A tyrosine on a β-strand of the target, a SnoaL-like domain-containing protein, offers its ring to both helices of an 87-residue minibinder. Around it lie other hydrophobic side chains and several acidic ones. All structures and binding outcomes here are computed predictions, not measurements.

Target: MSQTDIRTALTDLLFTPDLDLHEATDRHFAPDYRQRTDGEWADREGFVEHIAHLRTIVATGSVEVHDELYDGARYADRHTVEITKTDGSTVRTEVYVFGEFAPDGRFSRIEETTLMLHGSEADRNLGSAR

Starting binder: KKKKKKKKKGKKGKKGLSKKKRRLLKLKKRQKKNFREVKRYFRKQIRKAKKEGKDSGELKKLLKKFSAFLQIERQFMKLLRRAIKKQ

Modelled complex:
Amino acid sequence: MSQTDIRTALTDLLFTPDLDLHEATDRHFAPDYRQRTDGEWADREGFVEHIAHLRTIVATGSVEVHDELYDGARYADRHTVEITKTDGSTVRTEVYVFGEFAPDGRFSRIEETTLMLHGSEADRNLGSAR
Amino acid sequence: KKKKKKKKKGKKGKKGLSKKKRRLLKLKKRQKKNFREVKRYFRKQIRKAKKEGKDSGELKKLLKKFSAFLQIERQFMKLLRRAIKKQ
């Protein structure tokens, strides 16, 4: 019974276009999942809408986890996501995460703050875009 | 003054710490630096937004984002201190 790996979750959500979004979400996120990004909460439905939107603009990308800590059901990390959008432009974002796992190892909650390292002003709120 | 001559085997400072505990202490030091730098960044952005007369909506979003970051910092450090204590 293993806890979700954030690298795998983000790759399935954003960088594996042949994987159905609902299947990707069900793999890694509990039915009652909620996410707070930059101070704004979304329930599971809102999170899925956000990812669906991102899938329309992301061509490819990657995630690199720099620091990571698991402690019981609680989780924290610092990672960067780098994307190339369908228009050819690139965005690189540093993300600080604190999360909690459901008993089955899926995420039940993530809180995160995003910091754009590279991109246009239009991309600054990409982590909350719908 | 009351030195423990051997933390089991005659040691003090970091002598006798587990490899896992040493990694966690190093992570703590790195995260404190990272958090300090991010806070400096947010404070700079907030000062800039105020100086440029950004509308209240833009400034409010920035302050909310900073508040959310501070909550993550507190939770991360609490989790890290707990993990170190377990070693």
């Amino acid at each position: 019974m293993s806890q979700t790996d954030i690298r795998t979750a983000l790759t399935d959500l954003l960088f594996t276009p042949d994987l159905d979004l609902h299947e990707a979400t069900d793999r890694h996120f509990a039915p009652d999942y909620r996410q707070r990004t930059d101070g704004e909460w979304a329930d599971r439905e809102g999170f899925v809408e956000h990812i669906a939107h991102l899938r329309t603009i992301v061509a490819t990308g990657s995630v690199e986890v720099h620091d990571e800590l698991y402690d019981g059901a609680r989780y924290a990390d610092r990672h960067t996501v780098e994307i190339t959008k369908t228009d050819g432009s690139t965005v690189r974002t540093e993300v600080y995460v604190f999360g909690e796992f459901a008993p089955d190892g899926r995420f039940s909650r993530i809180e995160e703050t995003t910091l754009m390292l590279h991109g246009s002003e239009a991309d600054r709120n990409l982590g909350s875009a719908r | 003054k009351k030195k423990k001559k051997k933390k089991k085997k005659g040691k003090k400072g970091k002598k006798g710490l587990s490899k896992k505990k040493r990694r966690l202490l190093k992570l703590k030091k790195r995260q404190k630096k990272n958090f300090r730098e991010v806070k400096r960044y947010f404070r700079k952005q907030i000062r800039k937004a105020k100086k440029e007369g950004k509308d209240s909506g833009e400034l409010k979003k920035l302050l909310k984002k900073f508040s959310a970051f501070l909550q993550i910092e507190r939770q991360f450090m609490k989790l890290l201190r707990r993990a170190i204590k377990k070693q």

The tyrosine is the target's Y96. Mutations are always in the binder, and each variant is compared with the parent, the best design so far.

## Variant 1: K64E/A83G

In the binder's second helix, K64 lies against target G39 and forms a salt bridge with E40, while A83 grazes L69 and D71. The variant is predicted to bind much more weakly, with no reliable pose. Glutamate may be repelled by E40, and glycine may loosen the helix.

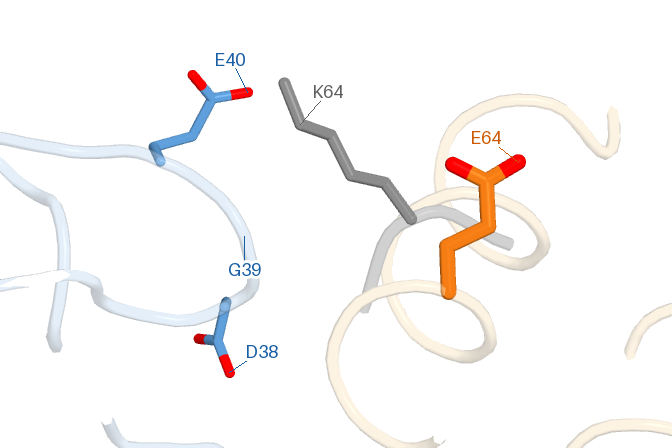
K64E overlaid on the parent's pose near D38, G39 and E40, with the old side chain gray, the new one orange and target residues blue. The close-ups each come from a single predicted structure, whose polar contacts are dashed; only those that persist from model to model count as bonds in the text.

## Variant 2: K65M/K86A

Binder K65 pairs with target D38, rests on T113 and hydrogen-bonds to the T114 backbone; K86 pairs with D71. Predicted binding is far weaker. M65 retains only packing on D38 and A86 has no lasting contact, so the lost polar interactions are a plausible cause.

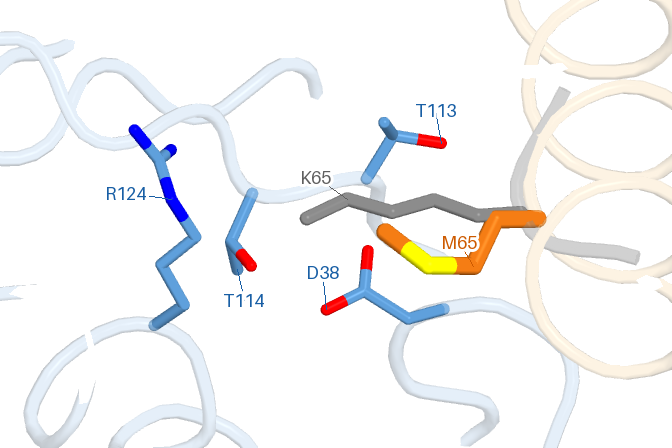
K65M with target D38, T113, T114 and R124.

## Variant 3: F76L/R82H

Binder F76 sits on target A76 and D77, and R82 bridges to D71 near the like-charged R74. This pair is predicted to bind much more weakly, and its placement is uncertain. Leucine may cover too little of the strand, or histidine may replace the salt bridge poorly.

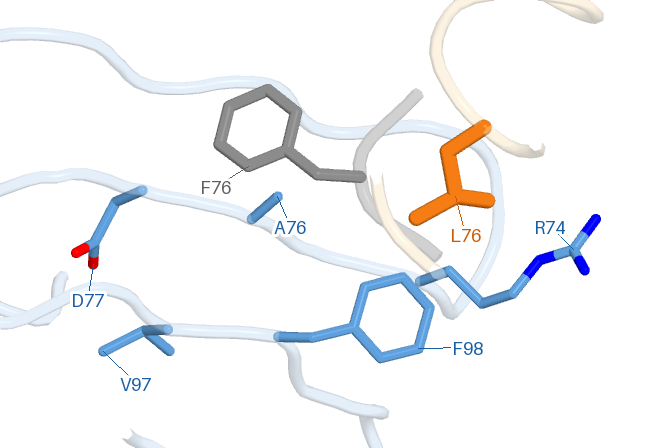
F76L overlaid on the parent's pose near R74, A76, D77, V97 and F98.

## Variant 4: Q75R/L79R

Binder Q75 touches target F98, and L79 nestles among L69, D71, R74, Y75 and F98. The model predicts much weaker binding. The binder shifts, leaving R75 without a stable partner and R79 brushing L115 and L117. Added positive charge probably suits the partly hydrophobic patch beside R74 badly.

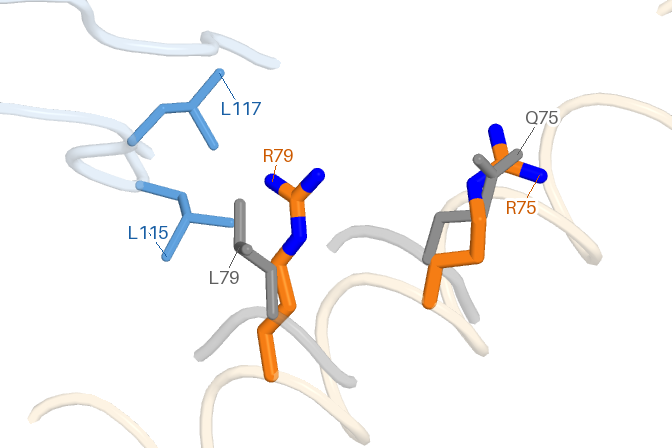
L79R/Q75R near target L115 and L117, with the old binder overlaid on the new pose.

## Variant 5: L24F/K64V

L24, in the binder's first helix, just reaches target L69, and K64 pairs with E40. Binding is expected to be far weaker, and no dependable pose emerges. Valine cannot form the salt bridge, though the bulkier F24 could also be responsible.

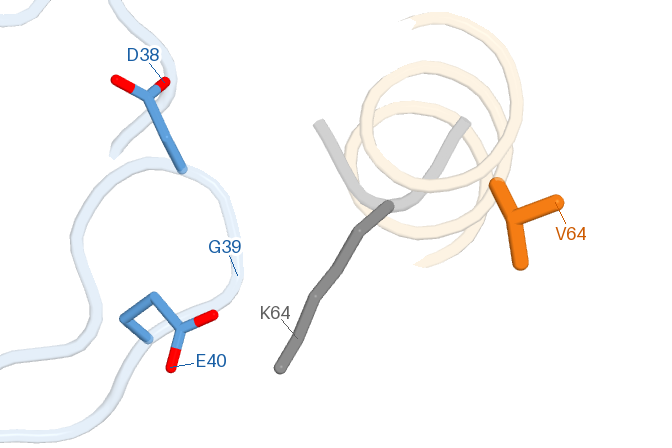
K64V overlaid on the parent's pose near D38, G39 and E40.

## Variant 6: K29A/K64R

Binder K29 has no regular target contact, whereas K64 meets G39 and E40. The variant is predicted to bind more tightly and becomes the parent. R64 keeps the G39 contact and the E40 bridge, and A29 stays off the target. Arginine may pair better with the carboxylate, or alanine may steady the first helix.

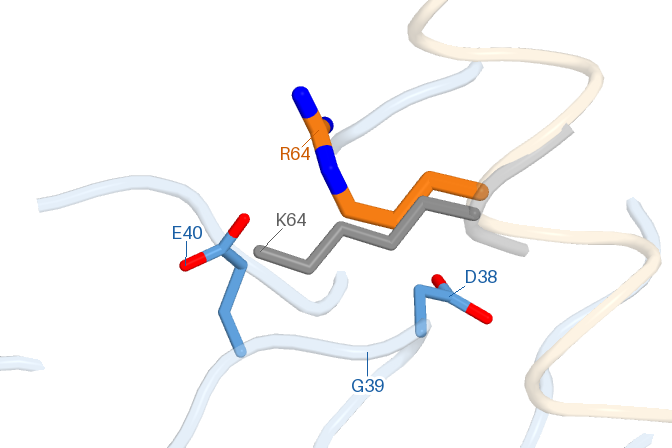
K64R with target D38, G39 and E40.

## Variant 7: F42M/A68G

Binder F42 rests on target T113 and L115, and A68 skims D38, G39 and T113. Tighter binding is predicted, so both mutations are carried forward. M42 only brushes T113 and L115, and G68 lightly touches R36 and T113. These sparse contacts do not explain the gain.

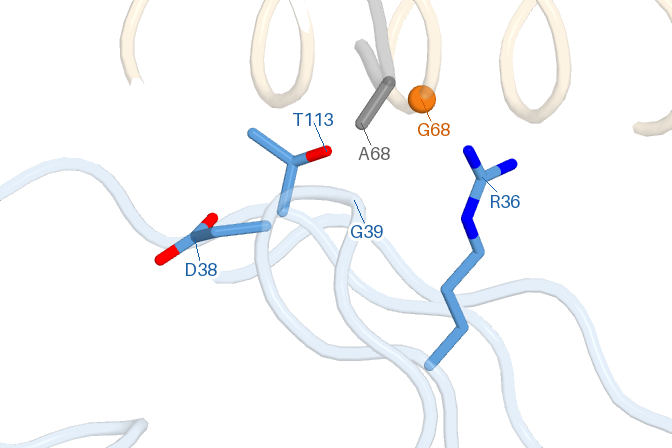
A68G with target R36, D38, G39 and T113.

## Variant 8: Q31M/F76W

Binder Q31 hydrogen-bonds to target D67, and F76 covers A76 and D77. This combination is predicted to bind more tightly and is the new parent. M31 gives up the hydrogen bond but packs against D67 and Y96. W76 extends to D67 and L69 and hydrogen-bonds to the backbone of D77 and V97. Tryptophan's larger ring and its NH donor seem to suit these strands, although methionine may share the credit.

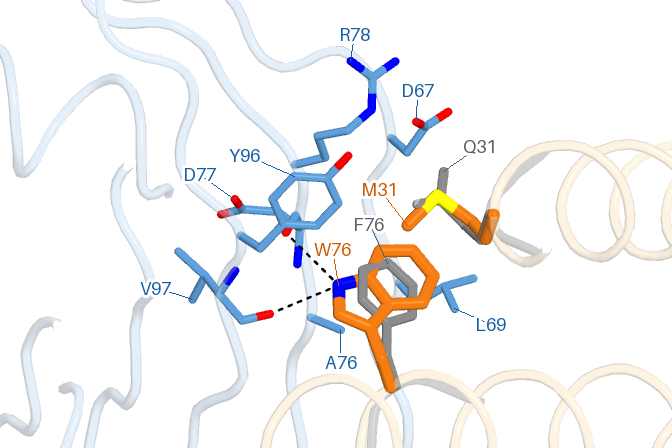
F76W/Q31M with target D67, L69, A76, D77, R78, Y96 and V97.

## Variant 9: K65A/L80T

In this parent, K65 contacts target D38 and T113 and bonds to the T114 backbone, while L80 leans on L69. Predicted binding is about the same, and the parent stays. A65 touches only D38 and T80 hardly reaches L69. Lysine at 65 thus appears dispensable here, perhaps helped by a new contact between binder M31 and target R78.

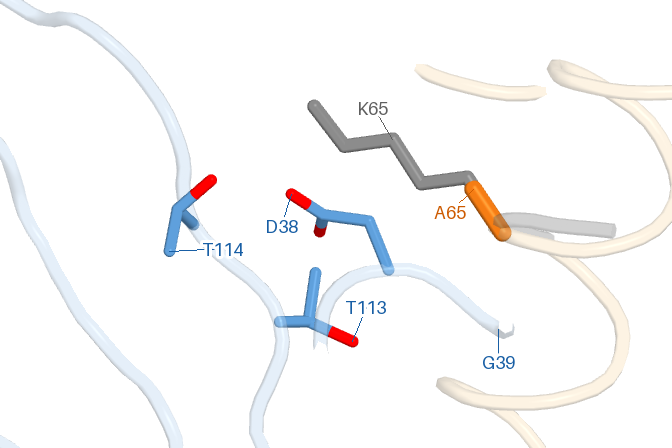
K65A with target D38, G39, T113 and T114.

## Variant 10: K65F/L80A

The same binder residues change: K65, beside target D38, T113 and T114, and L80, on L69. The variant is predicted to bind much more weakly. F65 packs on D38 and T113 without the backbone bond, and A80 scarcely meets L69. Variant 9 tolerates similar losses, so the contacts leave this drop unexplained.

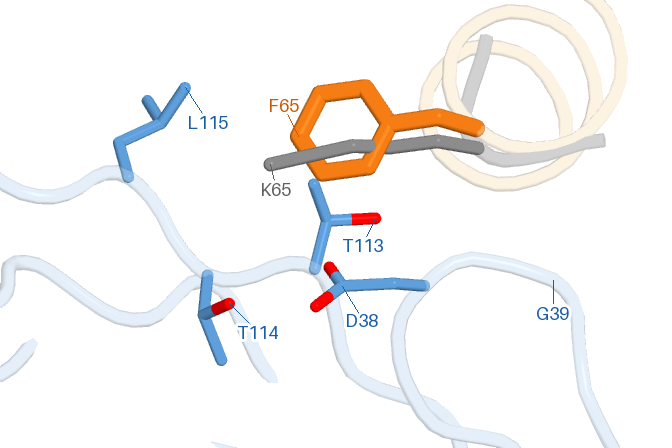
K65F with target D38, G39, T113, T114 and L115.

## Variant 11: W76R/K86N

Binder W76 spans target D67, L69, A76 and D77, and K86 bridges to D71. Here the prediction is for far weaker binding. R76 touches A76 and V97 and still bonds to the D77 backbone, but lets go of D67 and L69; N86 makes no lasting contact. Losing the broad ring, the salt bridge or both is the likely cost.

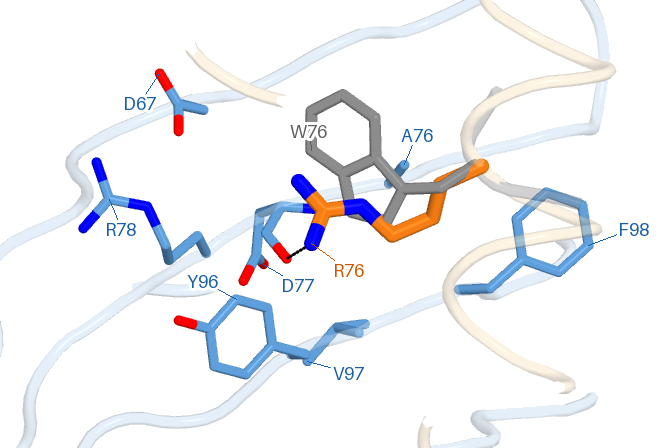
W76R with target D67, A76, D77, R78, Y96, V97 and F98.

## Variant 12: R64D/L79Y

Binder R64 pairs with target E40, and L79 occupies the patch between L69 and F98. The variant is predicted to bind more weakly. D64 merely grazes D38 and G39, while Y79 keeps R74, Y75 and F98 but loses L69 and D71. An acid again seems ill suited to the acidic loop, though tyrosine's fit may also matter.

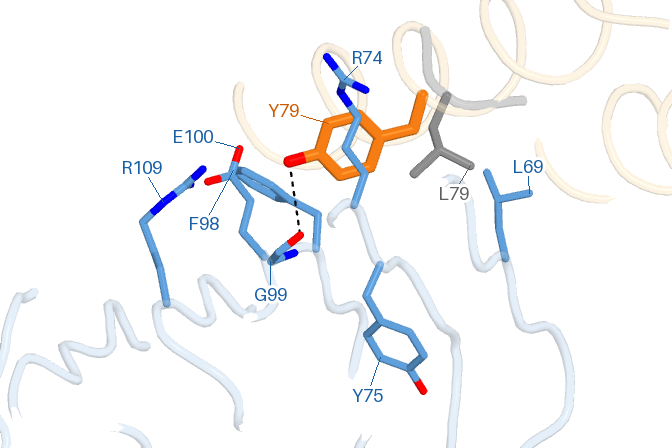
L79Y with target L69, R74, Y75, F98, G99, E100 and R109.

## Variant 13: Q71A/L79Q

Binder Q71 lightly touches target R36 and E111, and L79 contacts L69, D71, R74, Y75 and F98. The model predicts little change in binding, so neither mutation is kept. A71 remains marginal, and Q79 still meets L69, R74 and F98. New hydrogen bonds from binder Q75 to R109 and E111 may offset losses, including the bridge from R82 to D71.

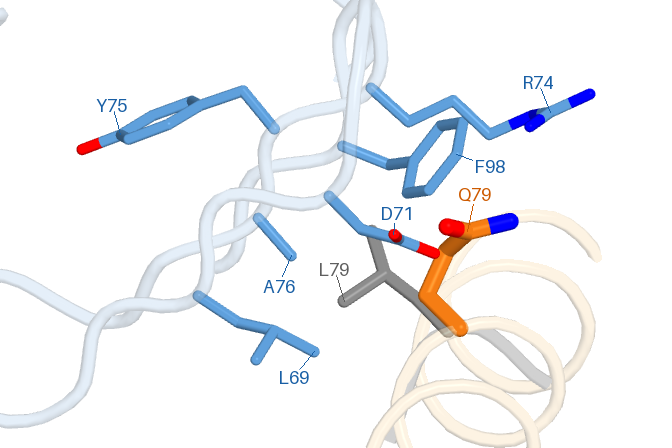
L79Q with target L69, D71, R74, Y75, A76 and F98.

## Variant 14: R30K/K86R

Binder R30 forms a salt bridge with target D67, close to R78, and K86 forms one with D71. The variant is predicted to bind about as tightly as the parent, which is retained. Both bridges survive, suggesting that either basic side chain serves at these positions.

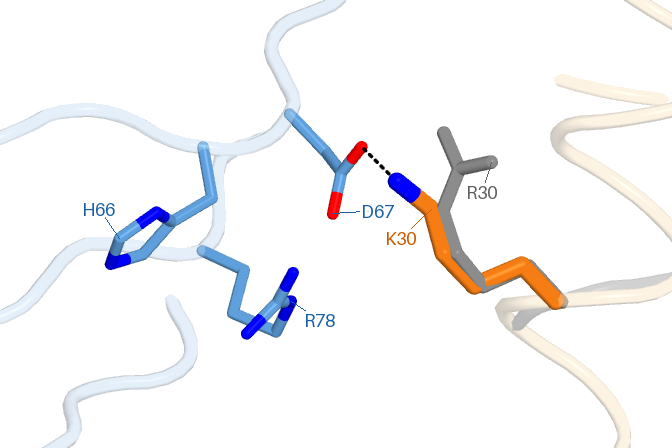
R30K with target H66, D67 and R78.

## Variant 15: G10T/V38A

G10 lies in a binder loop with no steady target contact, and V38 packs against target Y96 and L115. Expected binding is essentially unchanged, and so is the parent. T10 stays free and A38 barely reaches either residue. Binder neighbors may compensate, as M42 settles on L115 and Y41 hydrogen-bonds to R124.

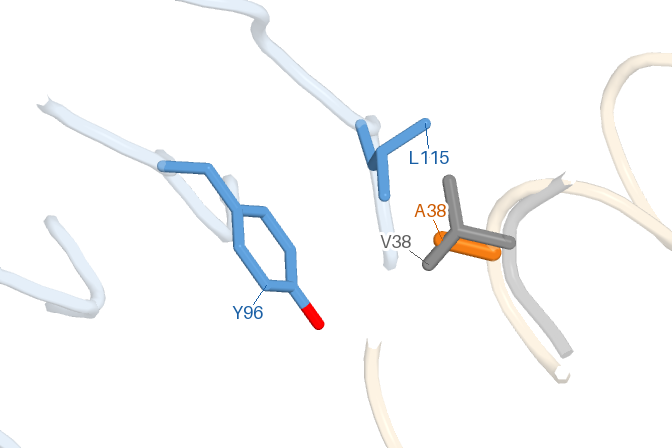
V38A with target Y96 and L115.

## Variant 16: K65Y/Q71R

Binder K65 meets target D38, T113 and T114, while Q71 skims R36 and E111. Predicted binding stays about level, and the parent stands. Y65 preserves the packing and the backbone bond, so a ring can fit here. R71 gains a salt bridge with E111, but nearby R109 may cancel the benefit.

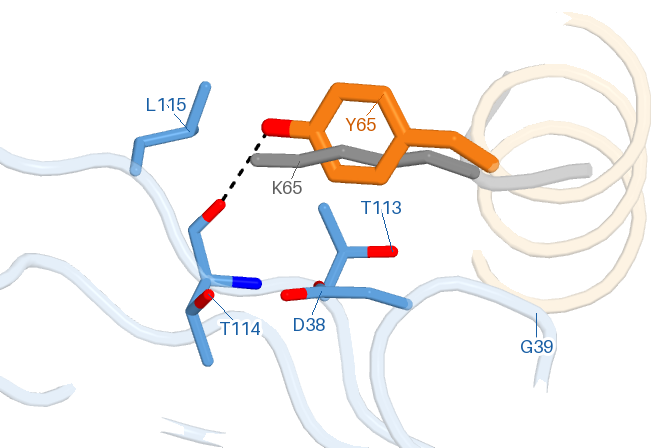
K65Y with target D38, G39, T113, T114 and L115.

## Variant 17: I72T/R82Q

Binder I72 sits among target Y96, E111, E112 and T113, and R82 pairs with D71. The variant is predicted to bind more weakly. T72 touches Y96 and F98 and bonds to T113, Q82 trades its salt bridge for a hydrogen bond to R74, and W76 slips off D67 and L69. The new bonds probably fail to repay the lost packing and charge pairing.

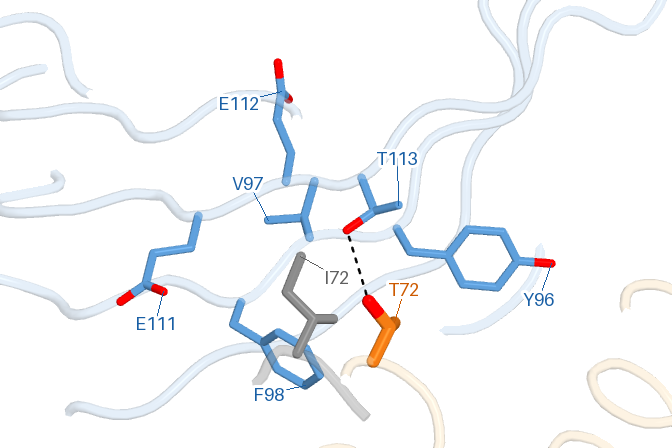
I72T with target Y96, V97, F98, E111, E112 and T113.

## What the target wants

The best design is variant 8, which carries K29A/Q31M/F42M/K64R/A68G/F76W. It has a confidently modelled interface and is predicted to bind much more tightly than the start.

Final binder: KKKKKKKKKGKKGKKGLSKKKRRLLKLKARMKKNFREVKRYMRKQIRKAKKEGKDSGELKKLLRKFSGFLQIERQWMKLLRRAIKKQ

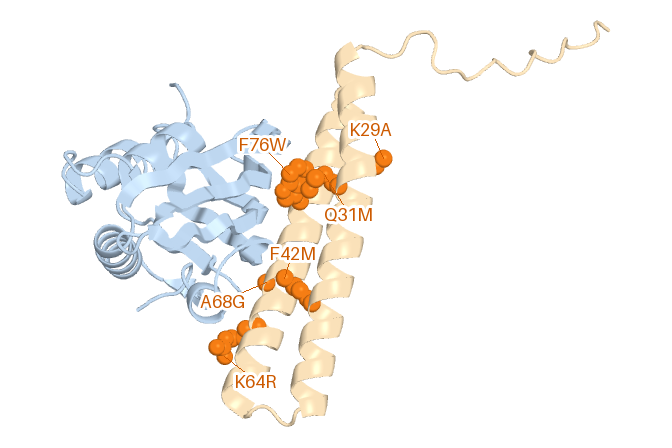
The final complex, with the target pale blue, the binder pale orange and side chains that differ from the start as orange spheres.

The predictions favor a hydrophobic center on the target's strands. Binder M31, F35, V38, F69 and I72 gather around Y96, W76 combines broad packing with backbone hydrogen bonds, and L79 and L80 cover L69. Around this center, they favor basic residues facing the target's acids: arginine at 64 for E40, arginine or lysine at 30 for D67 and at 86 for D71, and arginine at 82, also for D71. Positions 38 and 71 appear flexible, 79 accepts glutamine, and 65 accepts alanine or tyrosine.

The predictions argue against an acid or valine at 64, leucine or arginine at 76, arginine or tyrosine at 79, threonine at 72, and removing the charge at 82 or 86. They also disfavor K65M, K65F and L80A. Every variant pairs two mutations, so each preference is an inference that no single substitution confirms.